# Reading a minibinder interface, one mutant at a time

The target is a pyridoxamine 5'-phosphate oxidase N-terminal domain-containing protein from Actinomycetota: MAETIIPESHHDLVTSSTVALSTLNDDGTIQTTAVWVLLDDDGVLRTSLAKGRVKYNNLVARPTATLFAIAPDDPFHTLEVRANVDIVDDDPERTFMSRLIATYGRTLESMASQAAEDRVVVSLNPIRVRHT

The starting design is a 71-residue minibinder: SRAADEAELARLQRALVGFVQFHRAVVEIARATHGGDGEDLEQDLREQLELYLAQVEDYLREIGEVRARLQ

The two are predicted to dock like this:
């Protein structure tokens, strides 16, 4: 059986780290980009995305993603999460974005151009977890 | 303790180097794997740059704080 729980030993990789997020393009190839993630107060892994980006369109069309994280101080501490994705197609007043960027010491004012874009909240629901 | 601060400084320095290497690799992959038009890529890469700069600033701040304690 595939493991679907992110082990506590690897929570550090999804609470304060930049991660690689991979989504499926229309032609079946993979797009990979850097994003911030938050293991939110309810235990759900989330990220903020701008509408109109390729990764947003990919997730609307094919709601699966793979997250990869590596500890910056230990290349043998890694996490791969394959996930089904749920999208809330808005982030009113950027309430979620504000929570996310606060874990990185940033405010909506310091990231005003990103906050001004139309943004969505993406929940990643793990279906397979691999770690080292 | 001084030993704990020295260990933390070494860890933060490794983390900064590892983060820079990781982020550079992901950006190179983002360019290679873009499946849309160039405007979408440019916007996404700009956001990735903001994430990069923020994280580097945080590492540099933390390193400075630990160094100050070791003075």
């Amino acid at each position: 059986m595939a493991e679907t729980i992110i082990p506590e030993s690897h929570h550090d990789l999804v609470t304060s780290s930049t991660v690689a997020l991979s989504t499926l393009n229309d032609d079946g190839t993979i797009q990979t980009t850097a994003v911030w993630v938050l293991l939110d107060d309810d235990g759900v892994l989330r990220t903020s995305l701008a509408k109109g980006r390729v990764k947003y369109n990919n997730l609307v069309a094919r709601p699966t993603a793979t997250l990869f994280a590596i500890a910056p101080d230990d290349p043998f501490h890694t996490l791969e999460v394959r996930a089904n994705v749920d999208i809330v197609d808005d982030d009113p007043e950027r309430t979620f974005m504000s929570r996310l960027i606060a874990t990185y010491g940033r405010t909506l004012e310091s990231m005003a151009s990103q906050a001004a874009e139309d943004r969505v909240v993406v929940s990643l629901n793990p279906i397979r977890v691999r770690h080292t | 303790s001084r030993a704990a601060d020295e260990a933390e400084l070494a860890r933060l320095q490794r983390a900064l180097v590892g983060f820079v290497q990781f982020h550079r690799a992901v950006v190179e992959i983002a360019r290679a794997t873009h499946g849309g038009d160039g405007e979408d890529l440019e916007q996404d890469l700009r956001e990735q740059l903001e994430l990069y700069l923020a994280q580097v600033e945080d590492y540099l701040r933390e390193i400075g704080e630990v160094r100050a304690r070791l003075q």

Two binder helices lie across target strands that carry Val19, Ala20, Ile30 through Val35, and Ile70. Around these sit the target's Trp36, Pro72 and Asp73, and its basic Arg53, Lys55, Arg106 and Arg119.

All structures and outcomes here are computed predictions, judged at the interface, and none is measured. Each mutant is built on the current lead, initially the starting design, and compared with it. Substitutions always refer to the binder.

## 1. Glu47Ile and Glu57Ile

Problem: On helix 2, binder Glu47 forms salt bridges with target Arg53 and Arg119 but lies near the like-charged Glu117. Binder Glu57 pairs with target Arg106. What happens when both become isoleucine?

Solution: The mutant is predicted to diminish binding. Ile47 retains packing on target Gln114 and Ile57 only grazes Arg106, which also loses its bonds to binder Ala54 and Asp58. Removing acids from this basic surface probably costs more than any relief from repulsion.

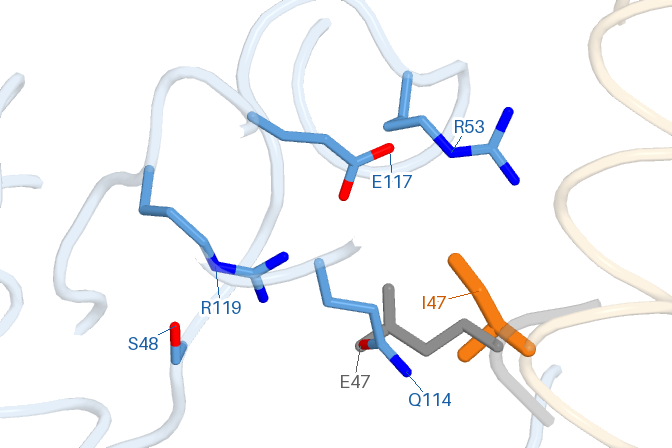
Glu47Ile, old side chain gray and new orange, with target residues including Arg53, Glu117 and Arg119 in blue. These views use one predicted model apiece and draw its polar contacts as dashes; the text goes by what most predictions agree on, which may be fewer bonds.

## 2. Phe19His

Problem: Binder Phe19, on helix 1, just brushes target Thr18 and Pro72. Does a more polar ring matter?

Solution: The score is about level, and the current lead stays. Histidine makes the same glancing contacts, suggesting that little depends on this ring.

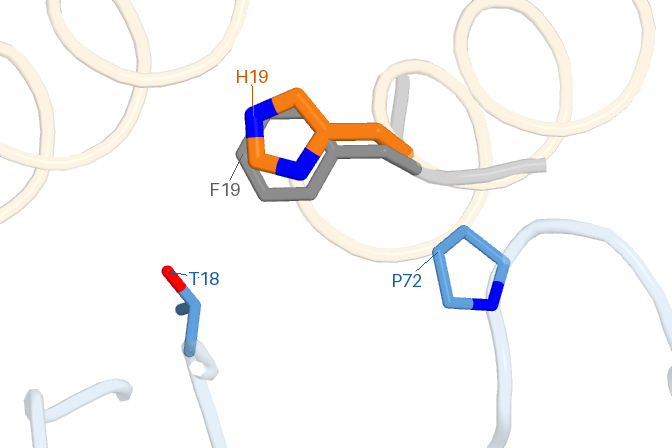
Phe19His beside target Thr18 and Pro72.

## 3. Phe22Thr

Problem: One turn along, binder Phe22 rests against target Val19, Phe68 and Ile70. How does threonine fare?

Solution: It is inferior by the score. Thr22 scarcely reaches target Ile70, so this hydrophobic patch appears to need a larger nonpolar partner.

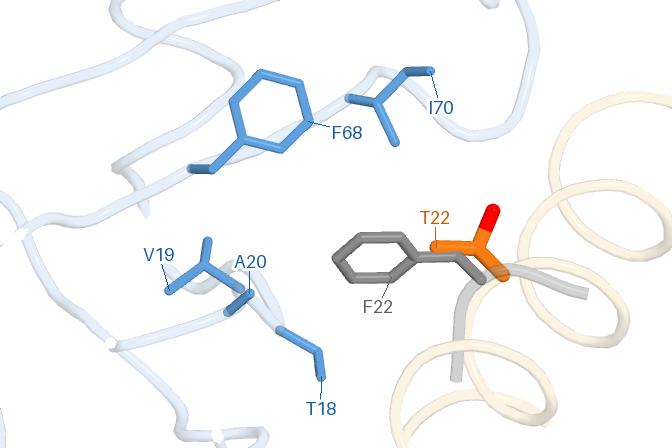
Phe22Thr with target Val19, Phe68 and Ile70.

## 4. Leu51Asp and Ala54Gly

Problem: In helix 2, binder Leu51 covers target Val35 and Trp36. Binder Ala54 also meets Trp36, while its backbone hydrogen-bonds to target Arg106. What do aspartate and glycine do?

Solution: Together they are predicted to diminish binding greatly, and the binder cannot be placed reliably. Burying a charge and loosening the helix with glycine are both plausible causes.

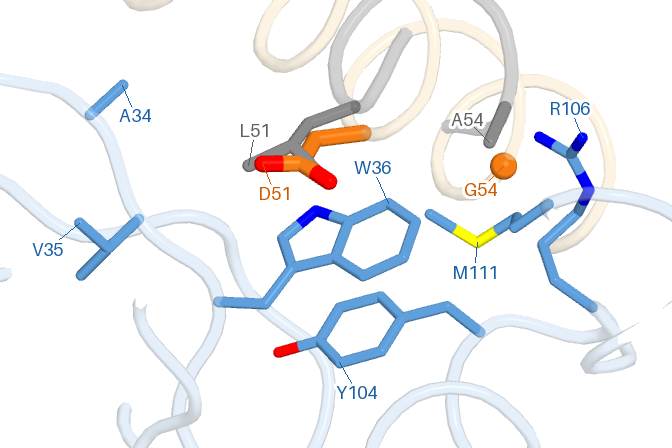
Leu51Asp and Ala54Gly with target Val35, Trp36 and Arg106.

## 5. Glu47Trp and Tyr59Ile

Problem: Binder Glu47 bridges target Arg53 and Arg119, while binder Tyr59, farther along helix 2, skims target Pro72. How do tryptophan and isoleucine compare?

Solution: By the score, this pair is inferior. Trp47 lies against target Met97, Met111, Gln114 and Arg119, and Ile59 has no lasting contact. The added packing may not repay the lost salt bridges, consistent with mutant 1, though neither isolates position 47.

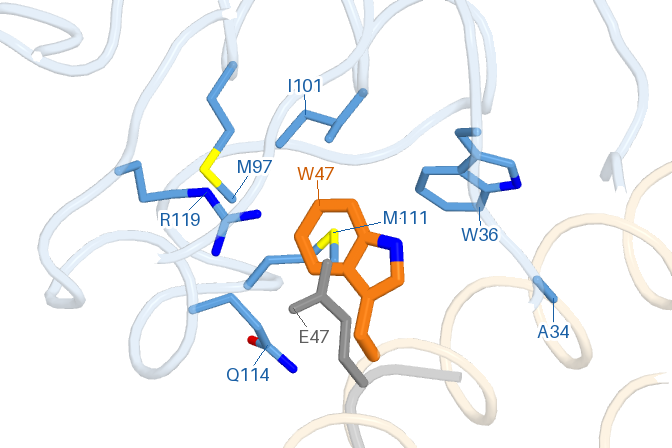
Glu47Trp among target Met97, Met111, Gln114 and Arg119.

## 6. Ala54Asp

Problem: Binder Ala54 sits on target Trp36, its backbone bonded to target Arg106. What does an acid do so near that arginine?

Solution: The substitution is predicted to diminish binding. Asp54 touches Arg106 without forming a salt bridge, and both original contacts disappear. A small nonpolar side chain seems better suited beside the tryptophan.

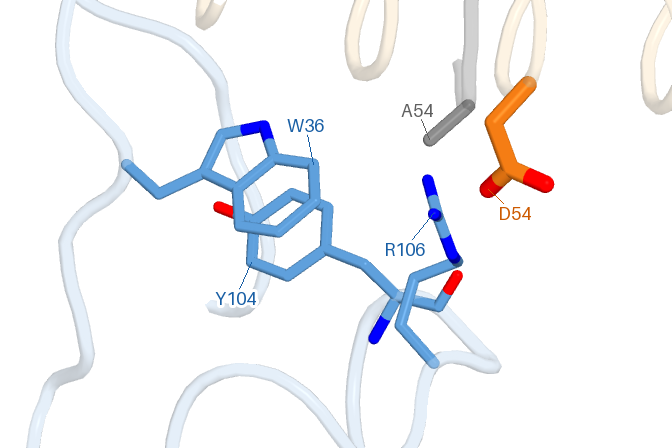
Ala54Asp near target Trp36, Tyr104 and Arg106.

## 7. Ile29Ser

Problem: Binder Ile29, on helix 1, leans on target Thr32. What follows from shrinking it to serine?

Solution: Predicted binding is essentially unchanged, and isoleucine stays. Ser29 hardly meets Thr32, so that packing apparently contributes little.

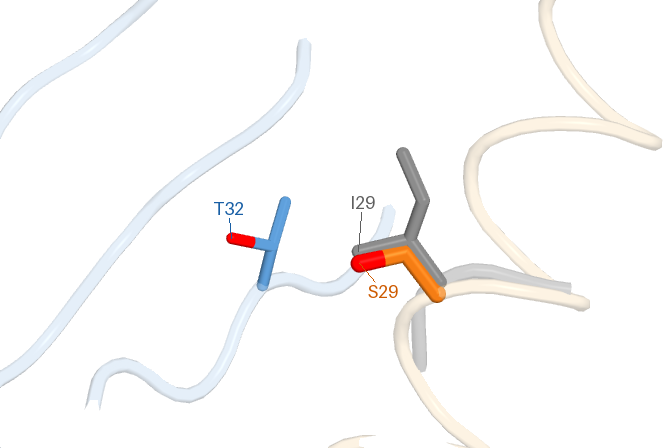
Ile29Ser beside target Thr32.

## 8. Thr33Ser and Leu51Met

Problem: Binder Thr33 ends helix 1, touching target Ile30 and Gln31 and hydrogen-bonding to target Asn25 and the Thr32 backbone. Binder Leu51 covers target Val35 and Trp36. What comes of serine and methionine?

Solution: The mutant roughly ties with the current lead and is not kept. Ser33 retains the Gln31 contact and Thr32 bond, while Met51 spans target Ala34, Val35 and Trp36. Each probably preserves the chemistry that counts, a hydroxyl in one case and a nonpolar chain in the other.

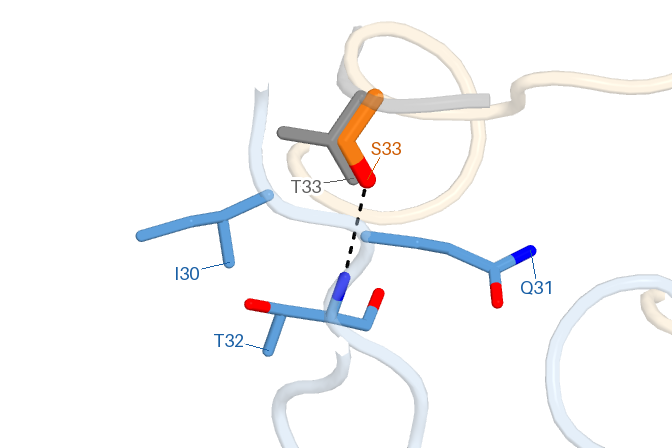
Thr33Ser with target Ile30, Gln31 and Thr32.

## 9. Thr33Tyr and Gln48Leu

Problem: Binder Thr33 fits against the target strand around Gln31. On helix 2, binder Gln48 contacts target Thr33 and Ala34, hydrogen-bonding to the latter's backbone. What about tyrosine and leucine?

Solution: This mutant is far inferior by the score, with no dependable bound arrangement. Tyrosine may be too bulky beside the strand, and leucine cannot make glutamine's hydrogen bond, but their effects cannot be separated.

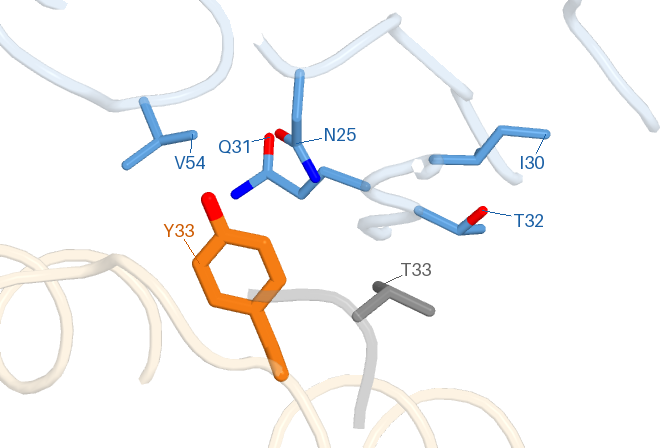
Thr33Tyr with target Asn25, Ile30, Gln31 and Thr32.

## 10. Arg14His and Leu51Val

Problem: Binder Arg14, on helix 1, lies against target Asp73, and binder Leu51 against target Val35 and Trp36. What if both are shortened?

Solution: The combination is predicted to diminish binding. His14 still meets Asp73, while Val51 touches target Thr18 and Trp36 but loses Val35. Valine's shorter reach and poorer fit to a helix could be responsible, as could the histidine.

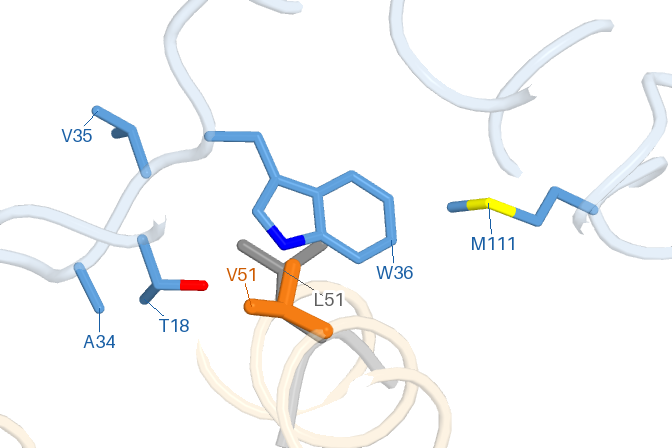
Leu51Val near target Thr18, Val35 and Trp36.

## 11. Leu60Arg

Problem: Binder Leu60, on helix 2, has no consistent contact with the target. Does arginine make a difference?

Solution: It is predicted to boost binding, and this mutant becomes the current lead. Arg60 has no regular target partner either, so the contacts do not explain the gain.

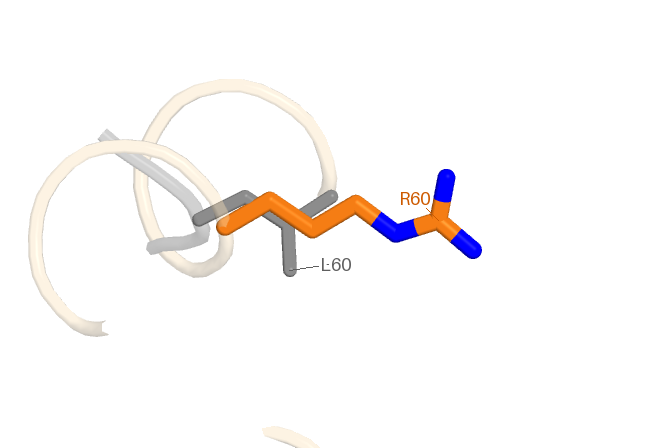
Leu60Arg, with no target residue close enough to draw.

## 12. Gln48Met and Leu49Arg

Problem: Binder Gln48 rests on target Thr33 and Ala34 and bonds to the Ala34 backbone. Its neighbor Leu49 makes no stable target contact. How do methionine and arginine perform?

Solution: The pair is superior by the score, and both substitutions carry forward. Met48 keeps the packing without the hydrogen bond, and Arg49 finds no steady partner. A flexible nonpolar chain may suit this strand surface, but neither substitution can claim the credit alone.

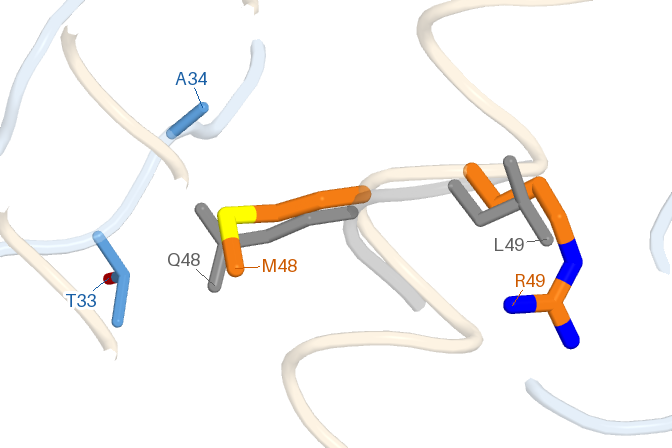
Gln48Met and Leu49Arg with target Thr33 and Ala34.

## 13. Arg14Met and Ile29Asn

Problem: Binder Arg14 touches target Asp73, and binder Ile29 touches target Thr32. Where do methionine and asparagine leave the design?

Solution: They leave it inferior by the score. Met14 remains against Asp73, while Asn29 only brushes Thr32. Since serine is tolerated at 29, suspicion falls on the lost positive charge near Asp73, which also fits mutant 10, although asparagine may carry its own cost.

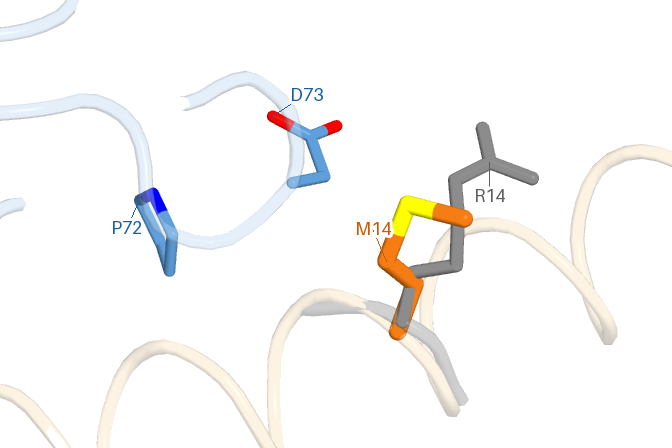
Arg14Met beside target Pro72 and Asp73.

## 14. Gln43His and Met48Gln

Problem: In the current lead's helix 2, Gln43 contacts target Arg53 and hydrogen-bonds to target Glu117. Binder Met48 covers target Thr33 and Ala34. What happens with histidine at 43 and glutamine back at 48?

Solution: Predicted binding hardly moves, so the current lead stands. His43 keeps both partners, and Gln48 regains its bond to the Ala34 backbone. Either both substitutions are nearly neutral or they offset each other.

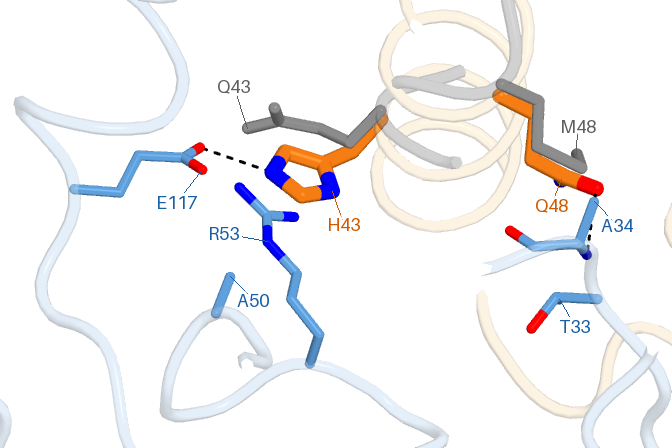
Gln43His and Met48Gln with target Thr33, Ala34, Arg53 and Glu117.

## 15. Asp44Pro

Problem: Binder Asp44, in helix 2, touches target Thr33 and forms salt bridges with target Arg53 and Lys55. What does proline do here?

Solution: Proline is predicted to diminish binding sharply, and no trustworthy pose emerges. It removes both the charge and a backbone hydrogen-bond donor, so lost salt bridges and a disturbed helix may each contribute.

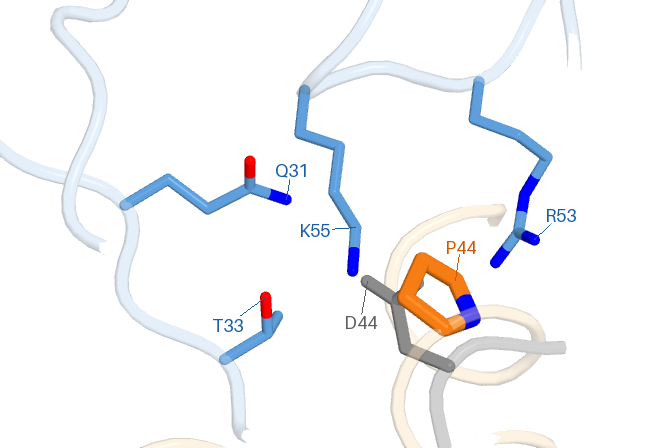
Asp44Pro laid onto the earlier design's pose, with target Thr33, Arg53 and Lys55.

## 16. Leu51Ile

Problem: Binder Leu51 still sits on target Val35 and Trp36. Does its isomer behave differently?

Solution: The two are comparable by the score, and leucine is retained. Ile51 holds both contacts and adds target Thr18. Isoleucine branches as valine does, which suggests that nonpolar size matters more here than branching.

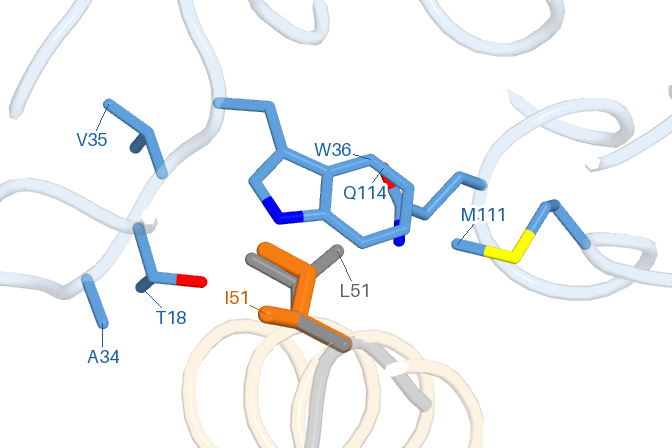
Leu51Ile with target Thr18, Val35 and Trp36.

## 17. Asp44Gln and Glu50His

Problem: Binder Asp44 pairs with target Arg53 and Lys55, while Glu50, on the same helix, hydrogen-bonds to target Gln114. What results from glutamine and histidine?

Solution: By the score, the mutant is greatly inferior. Gln44 offers a hydrogen bond to Lys55 in place of the salt bridges, and His50 scarcely reaches Gln114. Lost charge at 44 would fit the proline result too, though position 50 may share the blame.

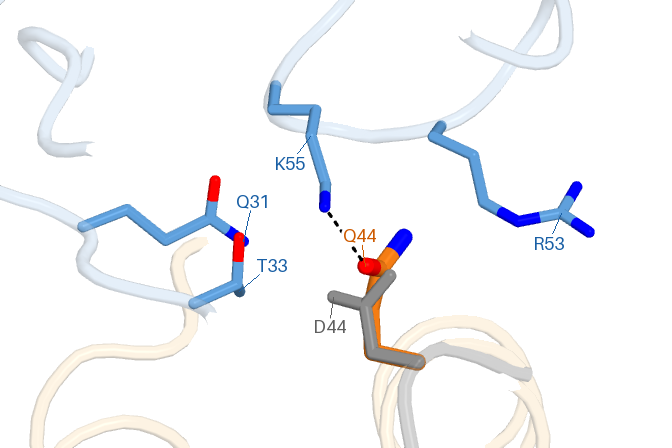
Asp44Gln near target Thr33, Arg53 and Lys55.

## 18. Phe19Leu and Asp40Gln

Problem: In the current lead, Phe19 rests on target Thr18. Binder Asp40, early in helix 2, forms a salt bridge with target Arg53 and hydrogen bonds with Arg53 and Val54. How do leucine and glutamine fare?

Solution: The pair is predicted to boost binding and becomes the current lead. Leu19 grazes target Pro72, and Gln40 simply lies against Val54. Binder Phe22 shifts from target Phe68 toward Thr18 and Ala20, but it does so in mutants 2 and 13 as well, so the contacts leave this gain unexplained.

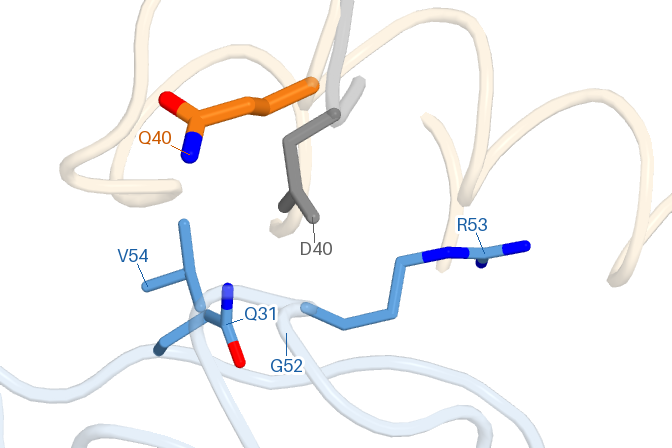
Asp40Gln with target Gln31, Gly52, Arg53 and Val54.

## What this target wants from a binder

The best design overall carries Phe19Leu, Asp40Gln, Gln48Met, Leu49Arg and Leu60Arg. It is far superior to the start by the score, and its interface is predicted with confidence.

Its sequence is: SRAADEAELARLQRALVGLVQFHRAVVEIARATHGGDGEQLEQDLREMRELYLAQVEDYRREIGEVRARLQ

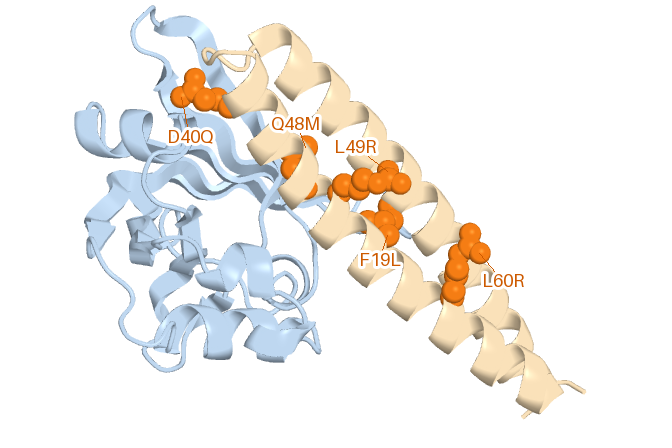
The final complex, target pale blue and binder pale orange, with side chains that differ from the start as orange spheres.

The predictions favor a nonpolar center. Binder position 22 needs a large hydrophobic side chain for target Val19 and Ile70. Position 51 accepts leucine, isoleucine or apparently methionine over target Val35 and Trp36, and position 54 prefers alanine to aspartate. Binder Val26 and Met48 cover target Thr33 and Ala34, though glutamine also seems workable at 48. A small hydroxyl-bearing residue suits binder position 33.

Around that center, the predictions favor acids facing the target's bases: binder Asp44 toward Arg53 and Lys55, Glu47 toward Arg53 and Arg119, and Glu57 and Asp58 toward Arg106. Binder Arg11 and Arg14 face target Asp73. Much of this rests on paired substitutions or contacts alone, and the best design does without the acid at 40.

Binder positions 19 and 29 tolerate change, and arginine is favored over leucine at 60 despite lacking a target partner. The predictions argue against shrinking Phe22, placing aspartate beside target Trp36 and putting proline at 44. Less directly, they also disfavor removing the acids at 44 and 47 or crowding binder position 33 with a large ring.